How can an antibody grip a surface made mostly of loops, where positive charges lie beside methionines, prolines and aromatic rings? This site on bacterial phosphoribosylglycinamide formyltransferase poses that problem: covering its nonpolar groups also takes water away from polar neighbours, which then need new partners.

Target sequence: MPHPVMFDDADPVLARVRTIALGLPEATEKIAHGRPTFRCGKMFAVYGGSRRGQTATVLPTALLLIPDPAERAALEQDTRFFVPAYLGAYGWLALELSADCDWAEVAELLDASFRQVAPARAITRLPE

Starting antibody Fv: VH: EVTLKESGPALVKPTQTLTLTCTFSGFSLSKVEVGGGWIRQPPGKALEWLANIWWNDSKDYNPSLKNRLTISKDTSKNQVVLTMTNMDPVDTATYYCARIYSNRADVWGQGTMVTVSS VL: DIQMTQSPSSLSASVGDRVTITCLASEDIEFFLAWYQQKPGKAPKLLIYAARILESGVPSRFSGSGSGTDYTLTISSLQPEDFATYYCQQNDDDLLTFGGGTKVEIK

A model of the two together, with the target as the first chain:
């Protein structure tokens, strides 16, 4: 394992993220740069990160994802969301999670991000 | 200003062990997400990555060379050390140290030429 | 291991030309690509990371693009100081795999 691990495998917030993300069709997990990444071929979510311009401050429970293009403007105005280091350059947004966060909202955000990268066959398997 | 300086022998005989030291100035090797790394370049040829060591002492090695390489650091001296065993004339190269930050080598030393010959 | 194939291996160009250099990864590297410039007798210098983010102090005539397996470095108007060898480098698997280099020479 090349990069140091930047997460706790026993983290209950990560366990909830894994349940949702890996429940999506053909979704897989790969540890990259010491962080869990969730993929359907291409990445659609990362657990853990930093704010753009503040990479020395690690946010271990941040969820990084690709916003639905139709919702981007609203999410950018929402103070809970921030632009992450690195992936922010590609239009990703991030949200710090807690055990008490709105998990239905997290599931919707992960579904929307998944739809940005997944092949049509996988998207047709999603519930309406 | 961050600077890196490689030190070590210019000439090594075949089968000997090469030890190279990189001294960092203006930056601490203890900083989270930071690593020290070694890259070499044979004369007229491409860059080849050798090894990284991270702030928490985790290490990465080029898989084709891992049995010959050892990387370590001394945080109190702000130094990274590479040891390469069983040197051969094909290992003749300029050896660079670099600061590894996230996914890139953002600061490089000037390099030190190491010649392996009888 | 991820392999990086860089093309062309060399090119000749004039000051003011638009220059394009290509890097192909053997598998999807998810934007984890950097570009370096190296002048003869000097250490490499980081130009671009995360495929398209310019390192501080790098002139805006340099740009990076691409995704997946296909990546491009573009110099929009070549300057005399840009004659050098350029390397791409991936770090998706935390191994620093370099391309073979592209030497940009004066025509």
């Amino acid at each position: 394992m090349p990069h140091p691990v930047m997460f706790d495998d026993a983290d209950p917030v990560l366990a909830r993220v894994r349940t949702i993300a890996l429940g999506l069709p053909e979704a897989t997990e790969k540890i990259a740069h010491g962080r869990p990444t969730f993929r359907c071929g291409k990445m659609f979510a990362v657990y853990g990160g930093s704010r753009r311009g503040q990479t020395a401050t690690v946010l271990p429970t941040a969820l990084l994802l690709i916003p639905d293009p139709a919702e981007r403007a609203a999410l950018e105005q929402d103070t809970r969301f921030f632009v992450p280091a690195y992936l922010g350059a590609y239009g990703w947004l991030a949200l710090e999670l807690s055990a008490d966060c709105d998990w239905a909202e997290v599931a919707e955000l992960l579904d929307a991000s998944f739809r940005q990268v997944a092949p049509a066959r996988a998207i047709t398997r999603l519930p309406e | 200003e961050v600077t890196l300086k490689e030190s070590g022998p210019a000439l090594v005989k075949p089968t000997q062990t090469l030890t190279l030291t990189c001294t960092f100035s203006g930056f601490s090797l203890s900083k989270v997400e930071v690593g020290g790394g070694w890259i070499r370049q044979p004369p007229g040829k491409a860059l080849e990555w050798l090894a990284n060591i991270w702030w928490n002492d985790s290490k990465d090695y080029n898989p084709s060379l891992k049995n010959r390489l050892t990387i370590s650091k001394d945080t109190s001296k702000n130094q990274v050390v590479l040891t390469m065993t069983n040197m051969d004339p094909v290992d003749t190269a300029t050896y660079y140290c670099a600061r590894i930050y996230s996914n890139r080598a953002d600061v490089w030393g000037q390099g030190t030429m190491v010649t392996v010959s009888s | 291991d991820i392999q990086m194939t860089q093309s062309p291996s060399s090119l000749s160009a004039s000051v003011g030309d638009r220059v394009t250099i290509t890097c192909l990864a053997s598998e999807d590297i998810e934007f984890f690509l950097a570009w370096y410039q190296q002048k003869p007798g000097k250490a490499p210098k980081l130009l671009i990371y995360a495929a398209r983010i310019l390192e501080s102090g790098v002139p805006s005539r340099f740009s990076g693009s691409g995704s997946g397996t296909d990546y491009t470095l573009t110099i929009s108007s070549l300057q005399p100081e840009d004659f050098a060898t350029y390397y791409c480098q991936q770090n998706d698997d935390d191994l620093l795999t370099f391309g073979g280099g592209t030497k940009v020479e004066i025509k």

Every structure here is predicted, and every verdict on binding is computed from those structures rather than measured. Antibody residues are marked VH or VL and numbered sequentially along each chain; unmarked residues belong to the target.

What does VL E30W, which puts a large ring in CDR-L1, do to the starting design?

It is predicted to be harmful. Neither the parent nor the mutant settles into a reliable binding position, so contacts cannot explain the difference. The starting design remains the parent.

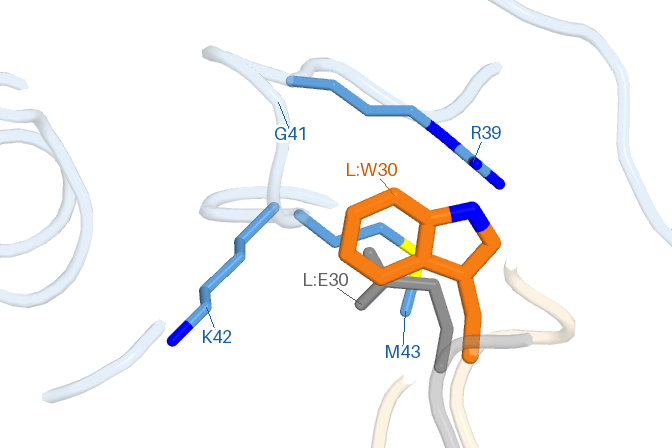
VL E30W is shown with the old side chain in gray, the new one in orange, and target Arg39, Gly41, Lys42 and Met43 in blue. The close-ups each come from a single predicted structure, whose polar contacts are dashed; the text goes by what most predictions agree on, which may be fewer bonds.

What if the same glutamate becomes an amide, in VL E30Q?

The modelled interaction gets stronger, and this mutant becomes the parent. The antibody now has a defined placement, with VL Gln30 resting against Arg39 and Lys42 and hydrogen bonding to the backbone of Gly41 and Met43. Those basic neighbours might seem to call for glutamate, but glutamine can donate hydrogen bonds to backbone carbonyls. A slim, flexible donor probably fits here better than an acid or a bulky indole.

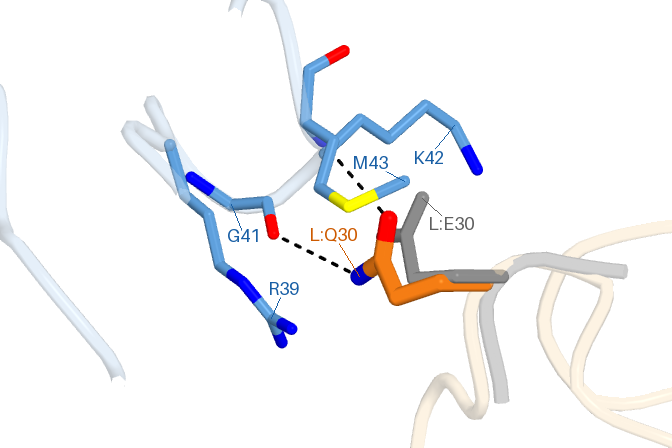
VL E30Q is shown with target Arg39, Gly41, Lys42 and Met43.

How does a larger aliphatic side chain fare in CDR-L2, with VL A50I?

This mutation is predicted to boost binding and is carried forward. VL Ala50 offered only a backbone hydrogen bond to Tyr90. Isoleucine keeps that bond and also reaches Tyr86. Covering this ring apparently outweighs the loss of contacts between VL Ile53 and Tyr86 and between VH Glu33 and Met6.

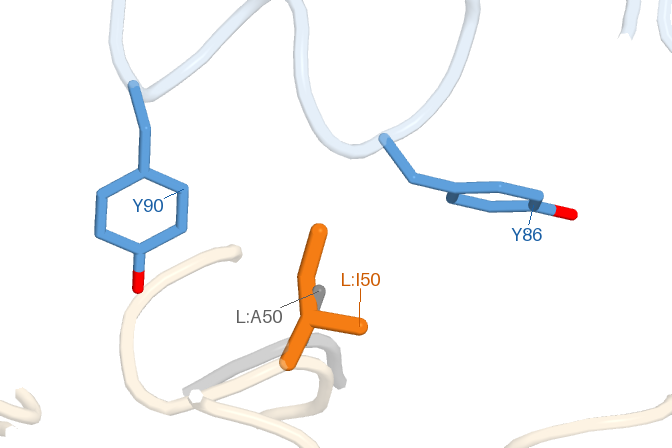
VL A50I is shown with target Tyr86 and Tyr90.

What follows from VH N103Y in CDR-H3?

It is predicted to be helpful and joins the parent. The asparagine only grazed His33 and Tyr86, whereas tyrosine lies against both, its broad ring plausibly suiting theirs. Elsewhere, VH Trp49 gains contact with Pro2, and VL Phe31 with Met43 and Leu87, while VH Asp60 and VL Asp94 lose hydrogen bonds to the target backbone.

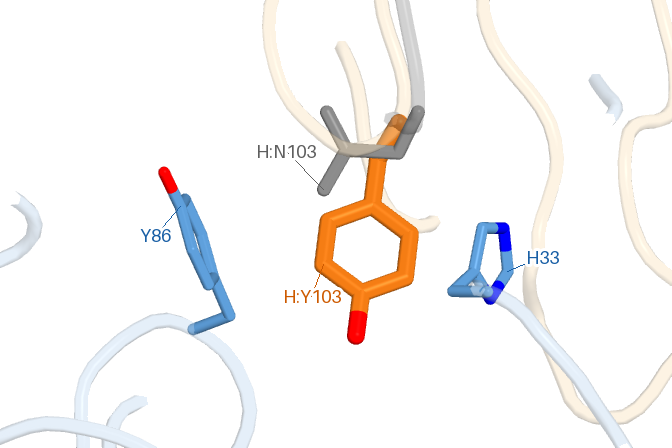
VH N103Y is shown with target His33 and Tyr86.

With that tyrosine in place, what does the reversal VL I50A do?

The modelled interaction gets much weaker, so isoleucine stays. The backbone hydrogen bond to Tyr90 survives, but alanine gives up the packing against Tyr86 and Tyr90. The recently gained contacts of VH Trp49 and VL Phe31 also disappear. Both directions of this swap point to the value of nonpolar bulk here.

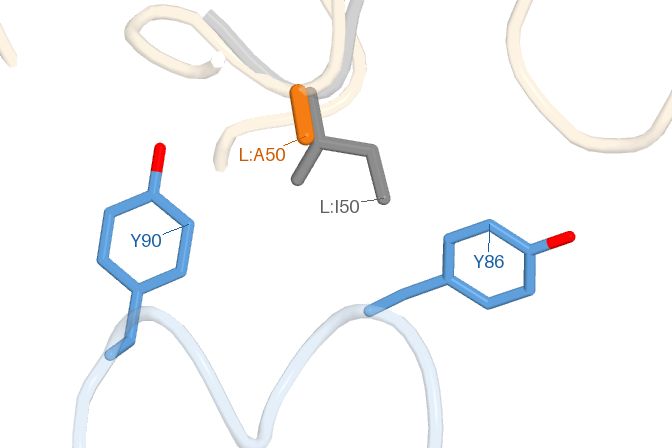
VL I50A is shown with target Tyr86 and Tyr90.

Does lengthening an acid in CDR-L3, through VL D92E, matter?

The mutation is predicted to be harmless but brings no clear gain, and the parent is retained. Either acid forms salt bridges with Lys30 and Arg39, which suggests that charge matters more than length. A backbone hydrogen bond to Lys30 is lost, amid mixed gains and losses elsewhere.

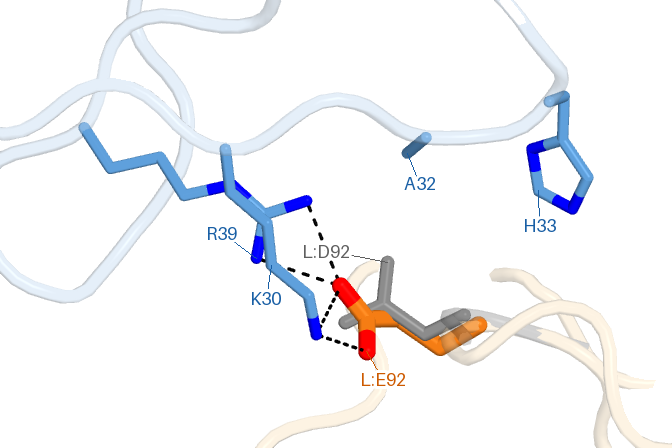
VL D92E is shown with target Lys30, Ala32, His33 and Arg39.

What happens next door with VL N91H?

It is predicted to diminish binding sharply and is dropped. VL Asn91 sits against Met1, pairs with it backbone to backbone, and hydrogen bonds to His33 through both backbone and side chain. With histidine, the antibody can no longer be placed reliably. The ring may be too large for the space the small amide occupies.

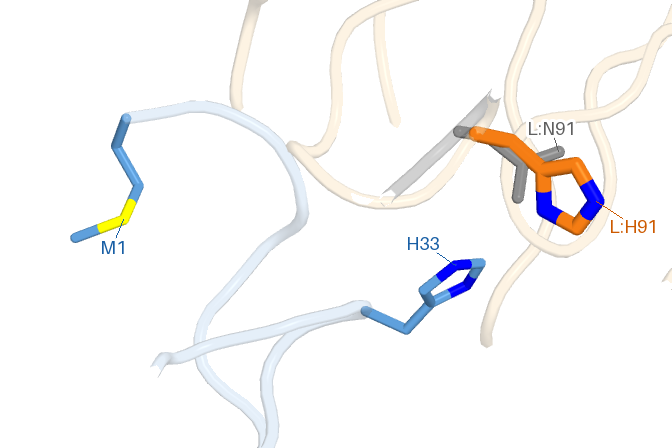
VL N91H is shown with target Met1 and His33.

How does the combination VL D28Q + F32K + Q89I compare with the parent?

It is predicted to be very harmful, and none of it is kept. VL Gln28 still touches Lys42 but lacks the aspartate's salt bridge. VL Lys32 keeps the phenylalanine's contact with Met43, loses His33, and brings a positive charge near Arg39. VL position 89 has no consistent target contact before or after. The antibody shifts, and VH Trp49, Trp54 and Trp55 lose contacts with Pro2 or Pro4. Poorer charge matching is a plausible cause, though no single mutation can be blamed.

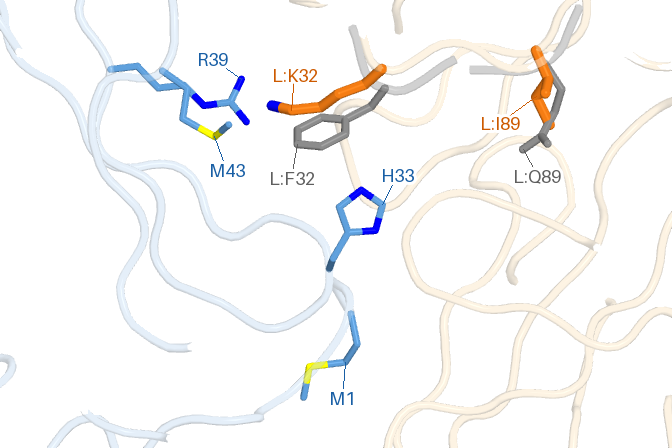
VL F32K + Q89I is shown with target Met1, His33, Arg39 and Met43.

What is the effect of removing a CDR-H1 side chain with VH E33G?

Predicted binding falls steeply, so the glutamate remains. It only brushes His3, Arg35, Thr55 and Tyr86. Glycine makes no lasting contact, and VL Leu96 comes away from Pro2. These small changes hardly explain so large an effect; glycine may loosen the loop.

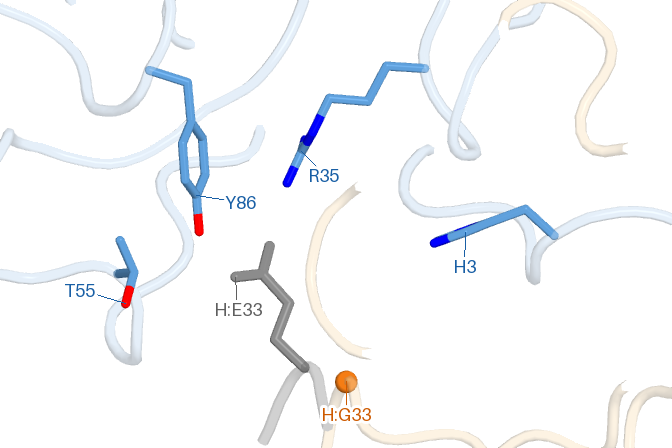
VH E33G is shown with target His3, Arg35, Thr55 and Tyr86.

And what of VH R104S in CDR-H3?

The modelled interaction becomes far weaker, and the parent stands. Arginine lightly touches Met1 and Tyr86, while serine holds neither. New polar contacts appear, including a salt bridge from VH Glu33 to Arg35, but VH Trp49 leaves Pro2 and VL Phe31 leaves Met43 and Leu87. The arginine may help arrange the surrounding interface.

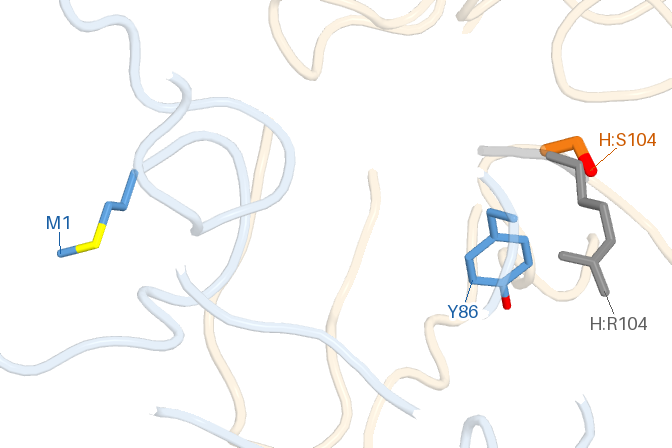
VH R104S is shown with target Met1 and Tyr86.

What does a small polar residue do in CDR-L1, as in VL F32S?

It is predicted to diminish binding and is set aside. Phenylalanine fits against His33 and Met43, whereas serine scarcely reaches His33. Packing by VH Trp49 and VL Phe31 is lost too. VH Asp60 and VL Asp94 regain hydrogen bonds to the target backbone, but these apparently cannot replace the nonpolar contact.

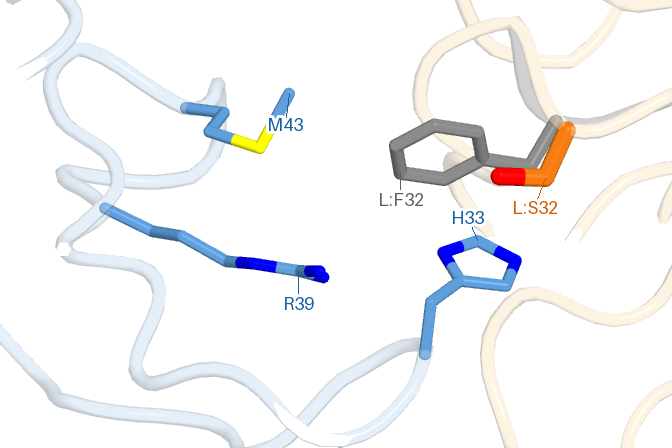
VL F32S is shown with target His33, Arg39 and Met43.

How does the neighbouring position respond to VL F31I?

Predicted binding is essentially unchanged, and the parent keeps phenylalanine. That ring touches Met43, Leu87 and Tyr90. Isoleucine retains only Tyr90, and VL Ile50 loses its own packing against that tyrosine. The wider reach of the ring therefore seems dispensable.

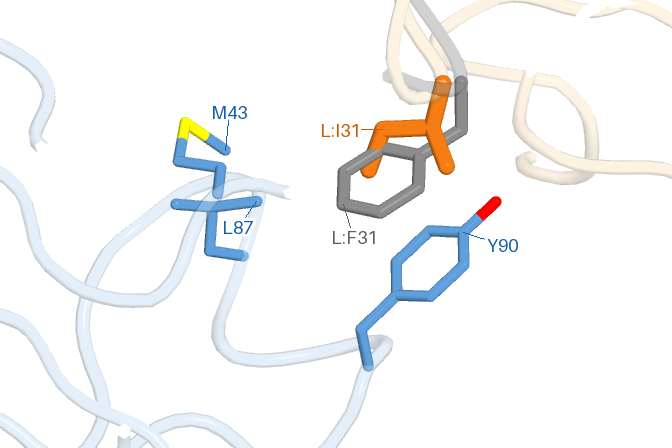
VL F31I is shown with target Met43, Leu87 and Tyr90.

What about proline there, in VL F31P?

This mutation is predicted to be strongly harmful and is discarded. Proline still meets Met43 and Tyr90, but nearby VL Asp28 loses its salt bridge to Lys42, and VL Gln30 loses its hold on Arg39 and the Gly41 backbone. Since isoleucine was tolerated, the likely cause is proline's constrained backbone reshaping CDR-L1.

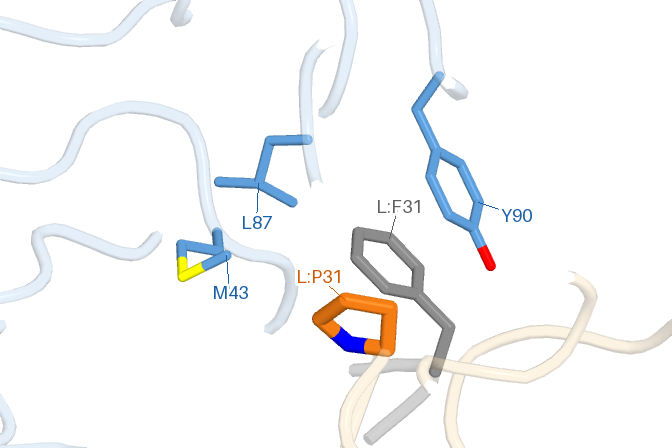
VL F31P is shown with target Met43, Leu87 and Tyr90.

What results from changing both chains, with VH D60Y + VH S102D + VL D92E?

The modelled interaction gets stronger, and all three mutations are kept. VH Asp60 touched only Pro2; tyrosine extends along Pro2, His3 and Pro4 and hydrogen bonds to the His3 backbone. VH Ser102 skimmed His3; aspartate nestles among His3, His33 and Tyr86 and hydrogen bonds to His33. VL Glu92 preserves the salt bridges to Lys30 and Arg39. Elsewhere, VH Trp54 gains a hydrogen bond to the Pro2 backbone, while VL Arg52 loses one to the Ala89 backbone.

Aromatic rings generally pair well with prolines, as carboxylates do with histidines. VL D92E alone was neutral, so the gain probably involves the VH mutations, whose contributions cannot be separated.

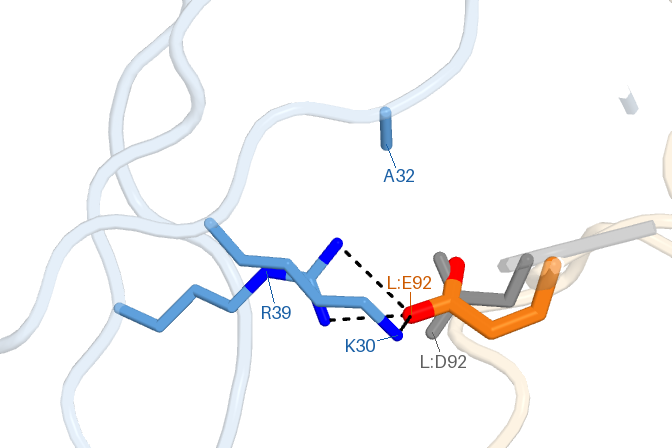
VL D92E is shown with target Lys30, Ala32 and Arg39.

This mutant is the best design overall, with a confidently modelled interface and far stronger predicted binding than the start. It carries VH D60Y + S102D + N103Y and VL E30Q + A50I + D92E.

Its sequence is: VH: EVTLKESGPALVKPTQTLTLTCTFSGFSLSKVEVGGGWIRQPPGKALEWLANIWWNDSKYYNPSLKNRLTISKDTSKNQVVLTMTNMDPVDTATYYCARIYDYRADVWGQGTMVTVSS VL: DIQMTQSPSSLSASVGDRVTITCLASEDIQFFLAWYQQKPGKAPKLLIYIARILESGVPSRFSGSGSGTDYTLTISSLQPEDFATYYCQQNEDDLLTFGGGTKVEIK

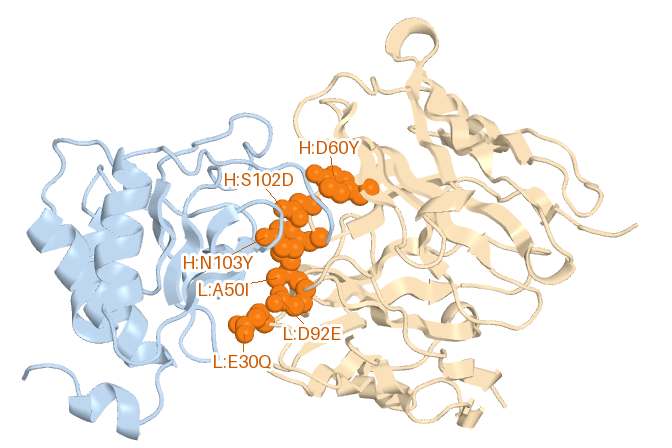
The whole complex is shown with the target in pale blue, the antibody in pale orange, and side chains that differ from the start as orange spheres.

What, then, does this target want from a binder? The predictions favor substantial nonpolar side chains around its rings: isoleucine at VL 50 against Tyr86 and Tyr90, tyrosine at VH 103 against His33 and Tyr86, and phenylalanine at VL 32 against His33 and Met43. VL 31 accepts phenylalanine or isoleucine. In the best model, VH Trp49, Trp54, Trp55 and Tyr60 line the target's proline-rich N-terminus.

Among polar groups, the predictions favor glutamine at VL 30 for the backbone of Gly41 and Met43, and asparagine at VL 91 for Met1 and His33. Either acid serves at VL 92 opposite Lys30 and Arg39. VL Asp28 pairs with Lys42 and VH Asp102 with His33, although these positions, like VH 60, were varied only in combination.

They disfavor proline at VL 31, histidine at VL 91, tryptophan at VL 30, small side chains at VL 32 and VL 50, and possibly positive charge near Arg39. They also warn against trimming VH Glu33 or VH Arg104, whose light contacts understate their predicted importance.